User: The target is glycerate kinase from Campylobacter concisus.

Target sequence: KFIDTIVKNPLGTEILARYALKDDLAILEMSSASGLTLINPDERNPMKTSTFGFGQMIKDAISKGARKFIIGIGGSATNDAGIGMLSALGFKFYDKNGSLLEGKGEDLAQICEFSDEEALKELKECEFLVACDVDNPLYGQKGAAYVYAPQKGANGRMVKQLDDGLKHFAGLVK

Starting minibinder: RPRKRGLVKVRLPSFSKKNILRFLAAISGFPSLAGLEFPDRVTLTTENGDEVDVFVDEDNDAIVRLDGEEWDLDTGRPR

Computed backbone of the complex, before any changes:
């Protein structure tokens, strides 16, 4: 059956997103909350967009008993490495001054610490299945920013900035 | 010209940096960073015993099969 829930689009505007739920299985499409078509072409900027609304979808599904997830990830407007999604799920990301970061693509370079104290504990009970490219590096010339960010609205300066942020974030969590 | 696709199964059994990296890598579509495995087909079973097949077909499309019906996972459209 289909569930409708209110989430934030990639720029923070409330929209209605739909997902499928059967028993404890949820089938989600990331573009339902974080897709390019959810924002006007002239507003597309992967520096400013977030997967927060997709995290809200996961949270809603968990509240309705979902513990198994099948996720499609095509058509995203974001380049935030999923930190917006984690923020919606209760993780907090902080800059060097201890200030809380919102979870946008531009925030990746600023993250110095994160907290899981308020993270949704039910996540530990969940299993996720994602269809994705098998050889898709996070950063570098073949990574998310250089390959995908231009079609999401990034210019050359933004692409380099986003890639540097992805590299920084990857270093932090390794 | 899309890259070859696969399926990535991930859990987040603890909130360690390693597990968060694996989770984000999988969910964000960048699994090579975390060394994840890529089966061509996975069957999930719901709490009531219903089987759901997920697979990548010869056209590189991710397909969900449930109750005899198939959908393209990325578009939500019937196949």
């Amino acid at each position: 059956k289909f569930i409708d829930t209110i989430v934030k689009n990639p720029l923070g505007t409330e929209i209605l997103a739909r997902y499928a739920l059967k028993d404890d299985l949820a089938i989600l499409e990331m573009s339902s909350a974080s897709g390019l078509t959810l924002i006007n072409p002239d507003e597309r900027n992967p520096m400013k967009t977030s997967t927060f609304g997709f995290g809200q979808m996961i949270k809603d599904a968990i509240s309705k008993g979902a513990r198994k997830f099948i996720i499609g990830i095509g058509g995203s407007a974001t380049n935030d490495a999923g930190i917006g999604m984690l923020s919606a799920l209760g993780f907090k990301f902080y800059d060097k001054n201890g200030s809380l970061l919102e979870g946008k693509g531009e925030d990746l370079a600023q993250i110095c610490e994160f907290s899981d104290e308020e993270a949704l504990k039910e996540l530990k009970e969940c299993e996720f299945l994602v269809a994705c490219d098998v050889d898709n590096p996070l950063y570098g010339q073949k990574g998310a920013a250089y390959v995908y960010a231009p079609q999401k609205g990034a210019n050359g300066r933004m692409v380099k900035q986003l890639d540097d942020g992805l590299k920084h974030f990857a270093g932090l969590v390794k | 010209r899309p890259r070859k696709r696969g399926l990535v199964k991930v859990r987040l059994p603890s909130f360690s940096k390693k597990n968060i990296l694996r989770f984000l890598a999988a969910i964000s579509g960048f699994p090579s960073l975390a060394g994840l495995e890529f089966p061509d087909r996975v069957t999930l079973t719901t709490e009531n015993g219903d089987e759901v097949d997920v697979f990548v077909d010869e056209d590189n499309d991710a397909i969900v099969r449930l109750d005899g019906e198939e959908w393209d996972l990325d578009t939500g459209r019937p196949r």

Advisor: Every structure and binding outcome here is a computational prediction, not a measurement.

User: What happens if the binder gets proline in place of Leu21, glutamate in place of Ala26, arginine in place of Glu47 and asparagine in place of Asp67?

Advisor: It ranks worse than the starting design, which remains the baseline. Arg47 removes a like charge beside the target's Asp23 and Asp24, but Asn67 loses the salt bridge to target Lys22, and proline may strain the binder's helix.

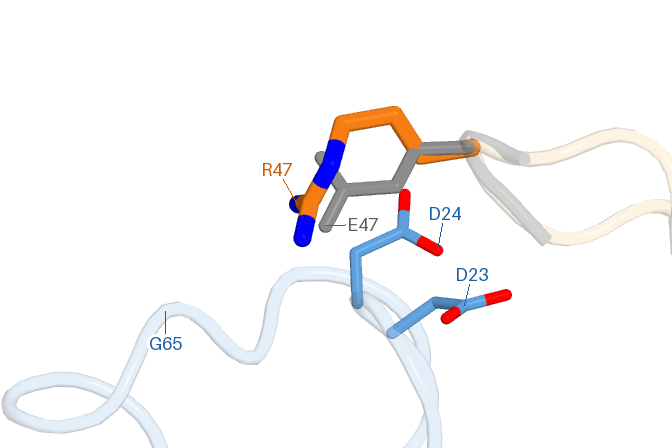
Arginine in place of Glu47 near target Asp23 and Asp24, with the old side chain gray, the new orange and target residues blue. In every panel, a dashed line is a polar contact in that particular model; the text follows the consensus of the predictions, so the two can differ.

User: What about phenylalanine in place of Val8, lysine in place of Arg11, phenylalanine in place of Leu66 and isoleucine in place of Thr75?

Advisor: Predicted binding is reduced. Phe8 keeps the strand's backbone hydrogen bond to target Val130, and both phenylalanines and Ile75 add packing. However, the salt bridge to target Lys22 and a hydrogen bond to target Ala81 disappear, perhaps outweighing that.

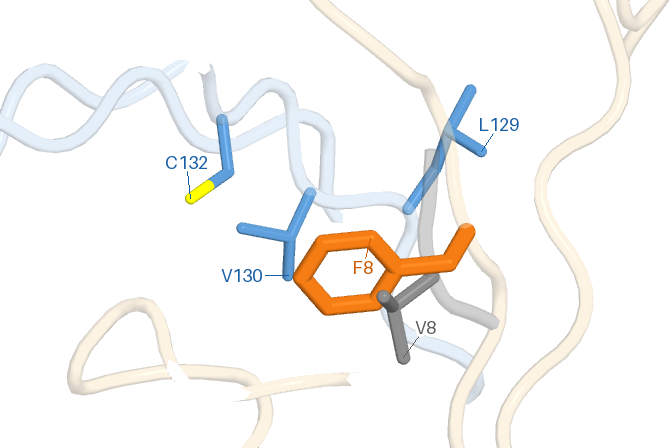
Phenylalanine in place of Val8, with target Val130 and Cys132.

User: And leucine in place of Arg11, isoleucine in place of Lys17, alanine in place of Ile20 and glycine in place of Ser28?

Advisor: Computed binding goes down. In the binder's helix, Ile17 loses target Val173, Ala20 loses target Phe114, and Gly28 drops the hydrogen bond to target Ala81. The helix probably fills this hydrophobic surface less well.

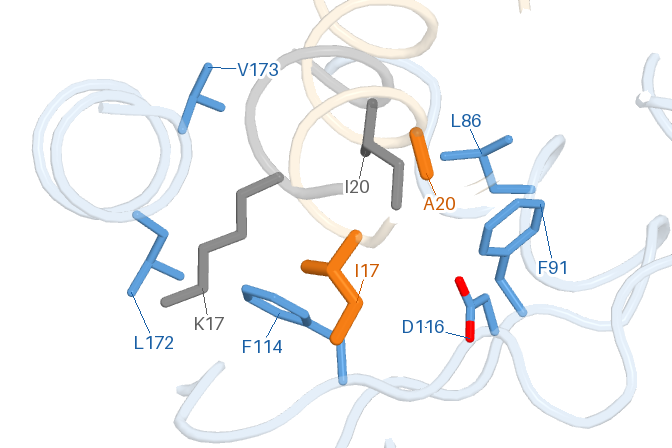
Isoleucine in place of Lys17 and alanine in place of Ile20, with target Phe91, Phe114 and Val173.

User: How about alanine in place of both Arg3 and Leu7, with methionine in place of Leu21?

Advisor: This candidate ranks worse. Met21 still meets target Val173, but the alanines give up Arg3's hydrogen bond to target Asn136 and Leu7's packing on target Ala131, likely for lack of reach.

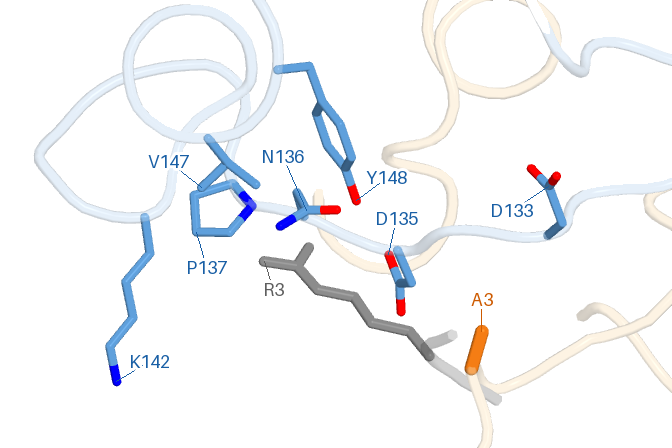
Alanine in place of Arg3, with target Asp133 and Asn136.

User: Suppose we put tryptophan in place of both Gly6 and Pro13, and glutamine in place of Asp67?

Advisor: The combination is computed to be unfavorable. Trp6 adds packing on target Val134, but the binder's Lys4 loses its backbone bond there, suggesting disturbed strand pairing. Trp13 adds little, and Gln67 forfeits the salt bridge to target Lys22.

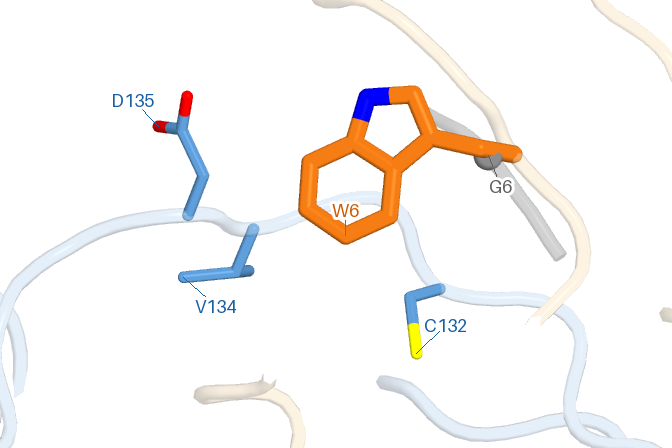
Tryptophan in place of Gly6, with target Cys132, Val134 and Asp135.

User: What about serine in place of Arg5, proline in place of Lys17 and aspartate in place of Phe30?

Advisor: The candidate is predicted to bind more weakly. Ser5 and Asp30 gain hydrogen bonds, but Phe30's broad packing on the target's Asn136–Leu138 loop and Ala144 shrinks to Pro137 alone. Pro17 also leaves target Phe114.

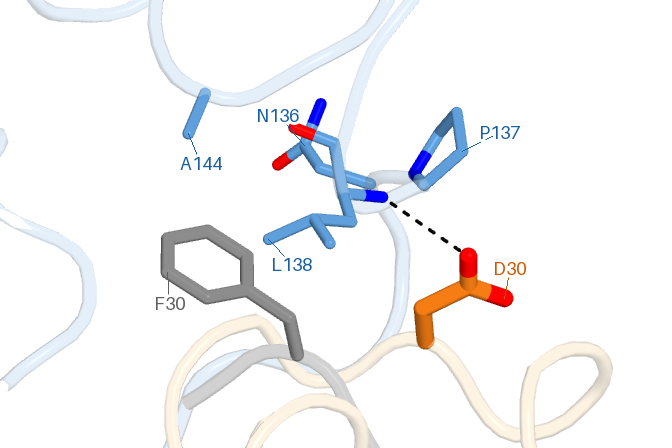
Aspartate in place of Phe30, with target Pro137, Leu138 and Ala144.

User: And isoleucine in place of both Phe15 and Leu24, with methionine in place of Phe30?

Advisor: Predicted binding is reduced. Met30 reaches further, to target Tyr148, and Ile24 trades target Gly82 for Ala81. Ile15 loses the ring's contacts with target Ala119, Leu123 and Lys124, a plausible cost.

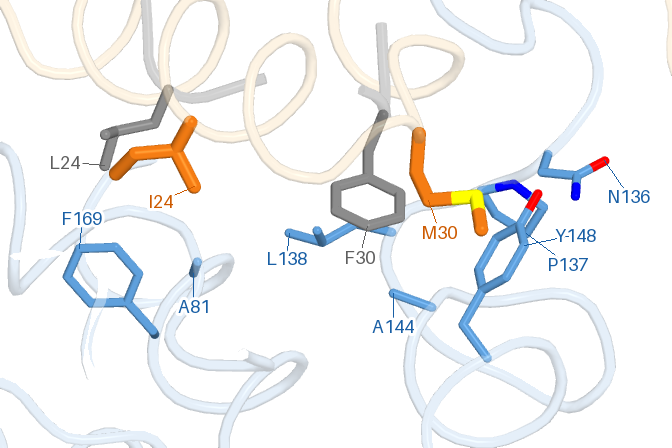
Methionine in place of Phe30 and isoleucine in place of Leu24, with target Ala81, Leu138 and Tyr148.

User: How about arginine in place of Lys9, leucine in place of Ile27, histidine in place of Phe30 and lysine in place of Glu47?

Advisor: This ranks better and becomes the baseline. Leu27 extends hydrophobic packing to target Ile71 and Val130. His30 keeps a ring against the target's loop while hydrogen bonding to the backbone of Asn136 and Pro137. Lys47 removes the like charge near target Asp23 and Asp24, and Arg9 preserves the salt bridge to target Glu127. Their separate contributions are unknown.

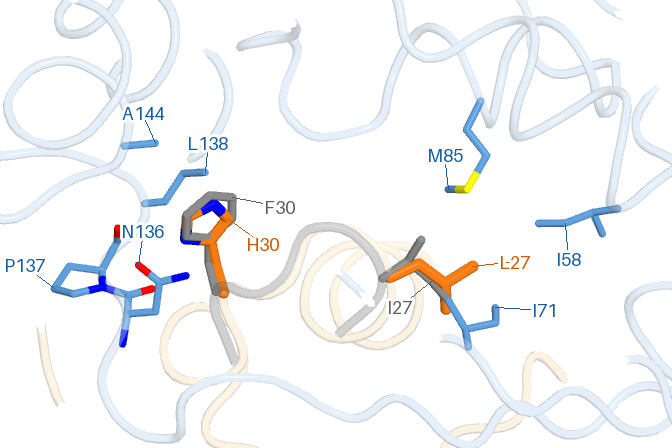
Leucine in place of Ile27 and histidine in place of Phe30, with target Ile71, Asn136 and Pro137.

User: From there, what about threonine in place of Leu21, methionine in place of Leu24 and alanine in place of His30?

Advisor: Computed binding goes down. Thr21 only grazes target Val173 and Lys174, where leucine packs, and Met24 shifts off target Leu86. Ala30 bonds to target Leu138 through its backbone but loses histidine's hydrogen bonds.

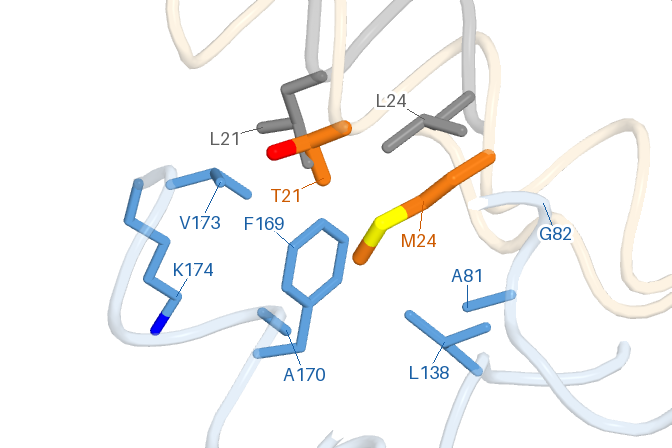
Methionine in place of Leu24 and threonine in place of Leu21, with target Phe169, Val173 and Lys174.

User: And tyrosine in place of Phe15, tryptophan in place of Leu21 and leucine in place of Gly76?

Advisor: Predicted binding is improved, so these mutations join the baseline. Tyr15 keeps most of the ring's packing and hydrogen bonds to the backbone of target Leu120. The larger Trp21 adds target Leu138 and Ala170, while Leu76 makes only glancing contact. The aromatics are likely contributors, though neither is tested alone.

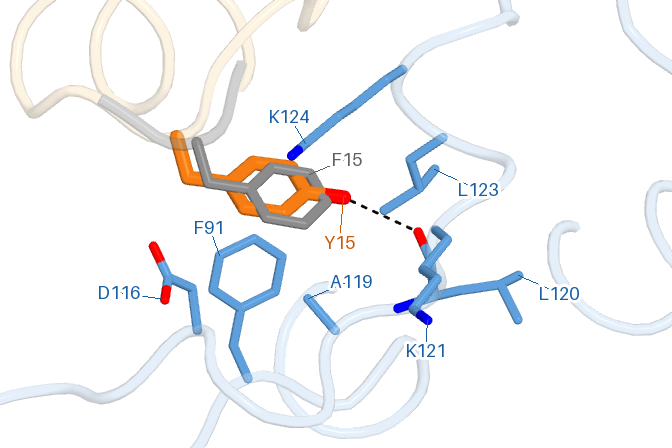
Tyrosine in place of Phe15, with target Phe91, Leu120 and Lys124.

User: What about methionine in place of Val10, leucine in place of Lys17 and isoleucine in place of Pro31?

Advisor: The set is computed to be unfavorable. Met10 keeps the strand pairing and Ile31 adds target Val134. Leu17 moves from target Val173 to Phe114 and loses lysine's hydrogen bond to the backbone of target Leu172, which may matter more.

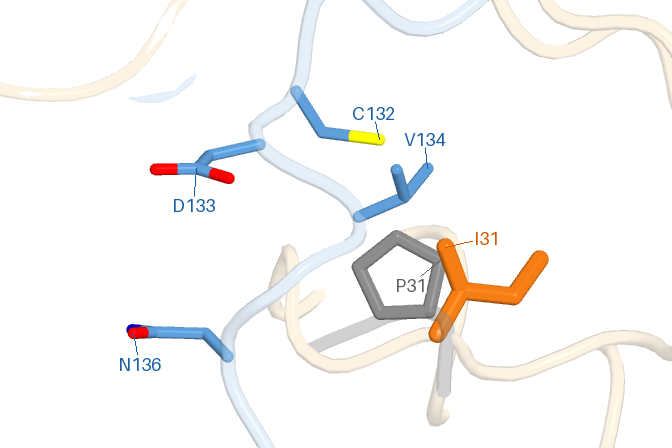
Isoleucine in place of Pro31, with target Cys132 and Val134.

User: Suppose we put asparagine in place of Arg5, leucine in place of Val42, alanine in place of Val54 and phenylalanine in place of Leu76?

Advisor: It ranks worse. Asn5 and Leu42 keep their partners, and Phe76 settles on target Phe2 and Ile27. Possible costs are Ala54's retreat from target Ile70 and Leu129 and the loss of binder Arg3's hydrogen bonds.

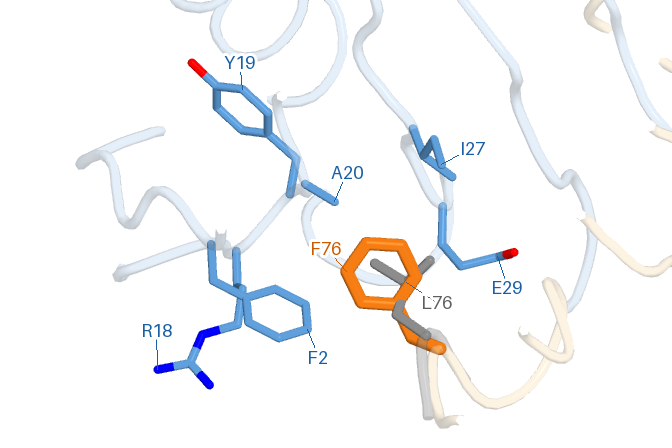
Phenylalanine in place of Leu76, with target Phe2 and Ile27.

User: How about histidine in place of Arg3, methionine in place of Ala25 and alanine in place of Pro31?

Advisor: Predicted binding is essentially unchanged, and the baseline stays. His3 hydrogen bonds to target Tyr148 instead of Asp135 and Asn136. Met25 gains target Leu138 while Ala31 slips from target Cys132, so the effects may cancel.

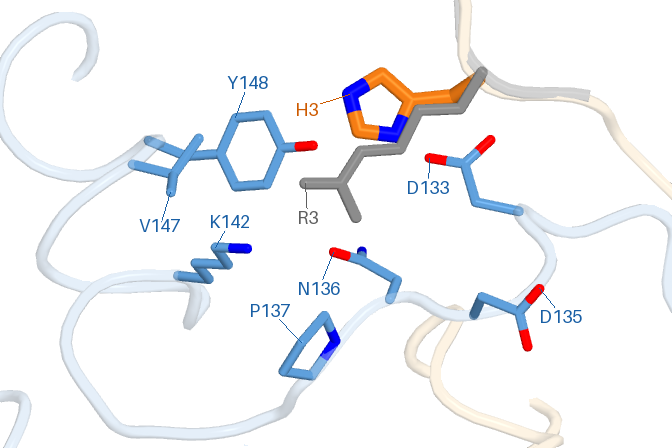
Histidine in place of Arg3, with target Asp133, Asn136 and Tyr148.

User: And lysine in place of both Leu7 and Leu12, arginine in place of Lys18 and phenylalanine in place of Leu76?

Advisor: This ranks far worse. The complex cannot be modelled reliably, so contacts offer no explanation. Replacing leucines near target Ala131 and Phe91 with charges is one possible cause.

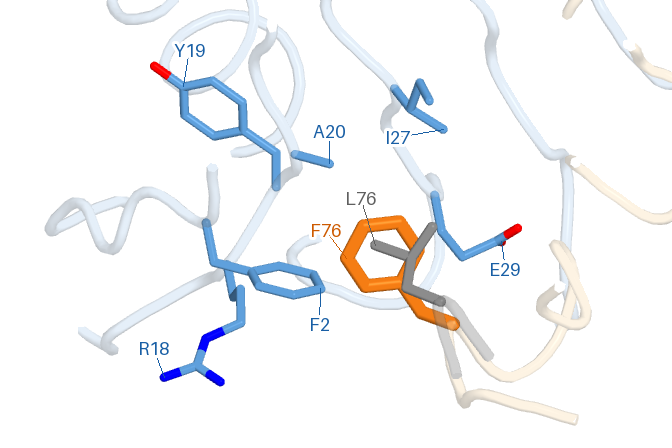
Phenylalanine in place of Leu76, with target Phe2, Arg18 and Ile27.

User: What about glutamine in place of Arg3, glutamate in place of Leu12, phenylalanine in place of Tyr15 and arginine in place of Lys17?

Advisor: The candidate is predicted to bind more weakly. Glu12 gains a backbone bond to target Cys126, but Gln3 loses its bond to target Asp135. Phe15, lacking the hydroxyl, leaves target Leu120 and shifts toward Phe114, and Arg17 has no lasting target contact.

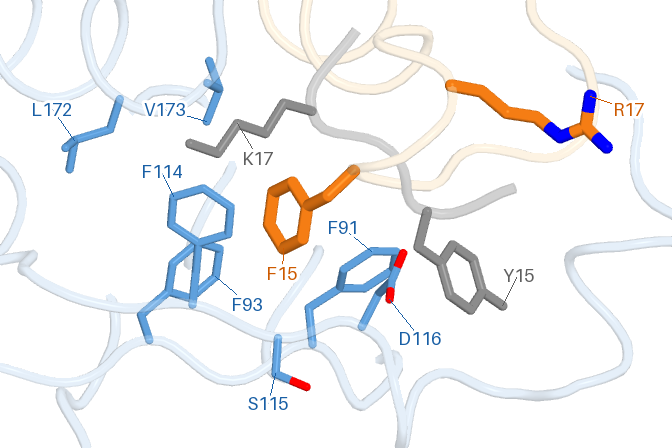
Phenylalanine in place of Tyr15 and arginine in place of Lys17, with target Phe91, Phe114 and Val173.

User: How about histidine in place of Arg3, threonine in place of Ser28 and arginine in place of Phe38?

Advisor: It ranks about the same, leaving the baseline as it is. Thr28 still touches target Ala81. Arg38 trades packing on target Val134 for a salt bridge to Asp135, perhaps offsetting the hydrogen bonds lost with Arg3.

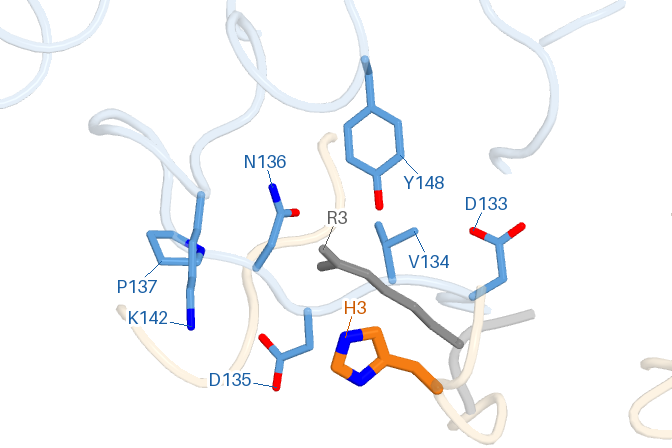
Histidine in place of Arg3, with target Val134, Asp135 and Asn136.

User: And methionine in place of Ala25, alanine in place of Val42 and methionine in place of Leu44?

Advisor: Computed binding goes up, making this the baseline. Met44 spreads from target Ile70 to Lys68, Glu127 and Leu129, possibly using room freed by Ala42, which still touches Leu129. Met25 reaches target Leu138, though it brings no net gain in its earlier combination.

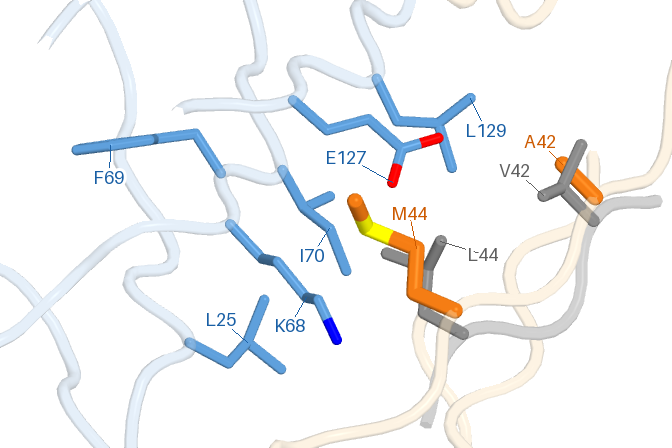
Methionine in place of Leu44 and alanine in place of Val42, with target Lys68, Ile70 and Leu129.

User: Which design is best overall?

Advisor: That one, which ranks far better than the start and has a confidently predicted interface.

Its sequence: RPRKRGLVRVRLPSYSKKNIWRFLMALSGHPSLAGLEFPDRATMTTKNGDEVDVFVDEDNDAIVRLDGEEWDLDTLRPR

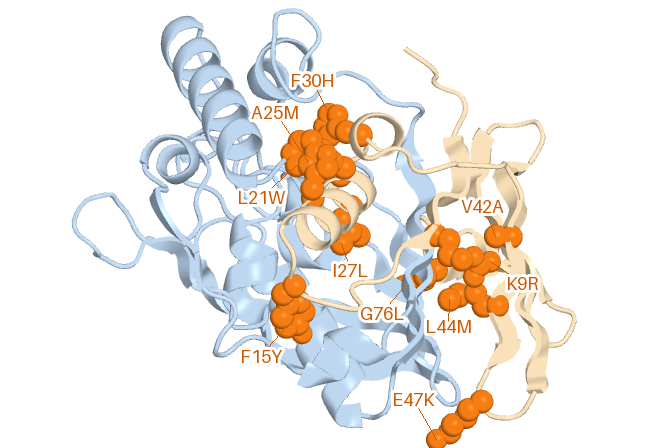
The final complex, with the target pale blue, the binder pale orange and changed side chains as orange spheres.

User: What does this target want from a binder?

Advisor: The predictions favor a strand at binder positions 6–10 paired with target Phe128, Val130 and Cys132, with Arg9 bridging to target Glu127. They favor substantial hydrophobic side chains on the helix: Ile20, Trp21, Phe23, Leu24, Met25 and Leu27 cover target Met85, Leu86, Phe91, Leu138 and Val173. On the binder's sheet, Met44 and Val54 cover target Ile70 and Leu129.

Around these, they favor side chains that both pack and hydrogen bond to target backbone, namely Tyr15, Lys17 and His30. Binder Asp67 complements target Lys22, and Lys47 avoids a like charge beside target Asp23 and Asp24.

They disfavor shrinking binder positions 7, 15, 20, 21, 30 or 54, proline in the helix, bulk at 6, and charges at 7 and 12. Mutations always come in groups here, so each preference is an inference.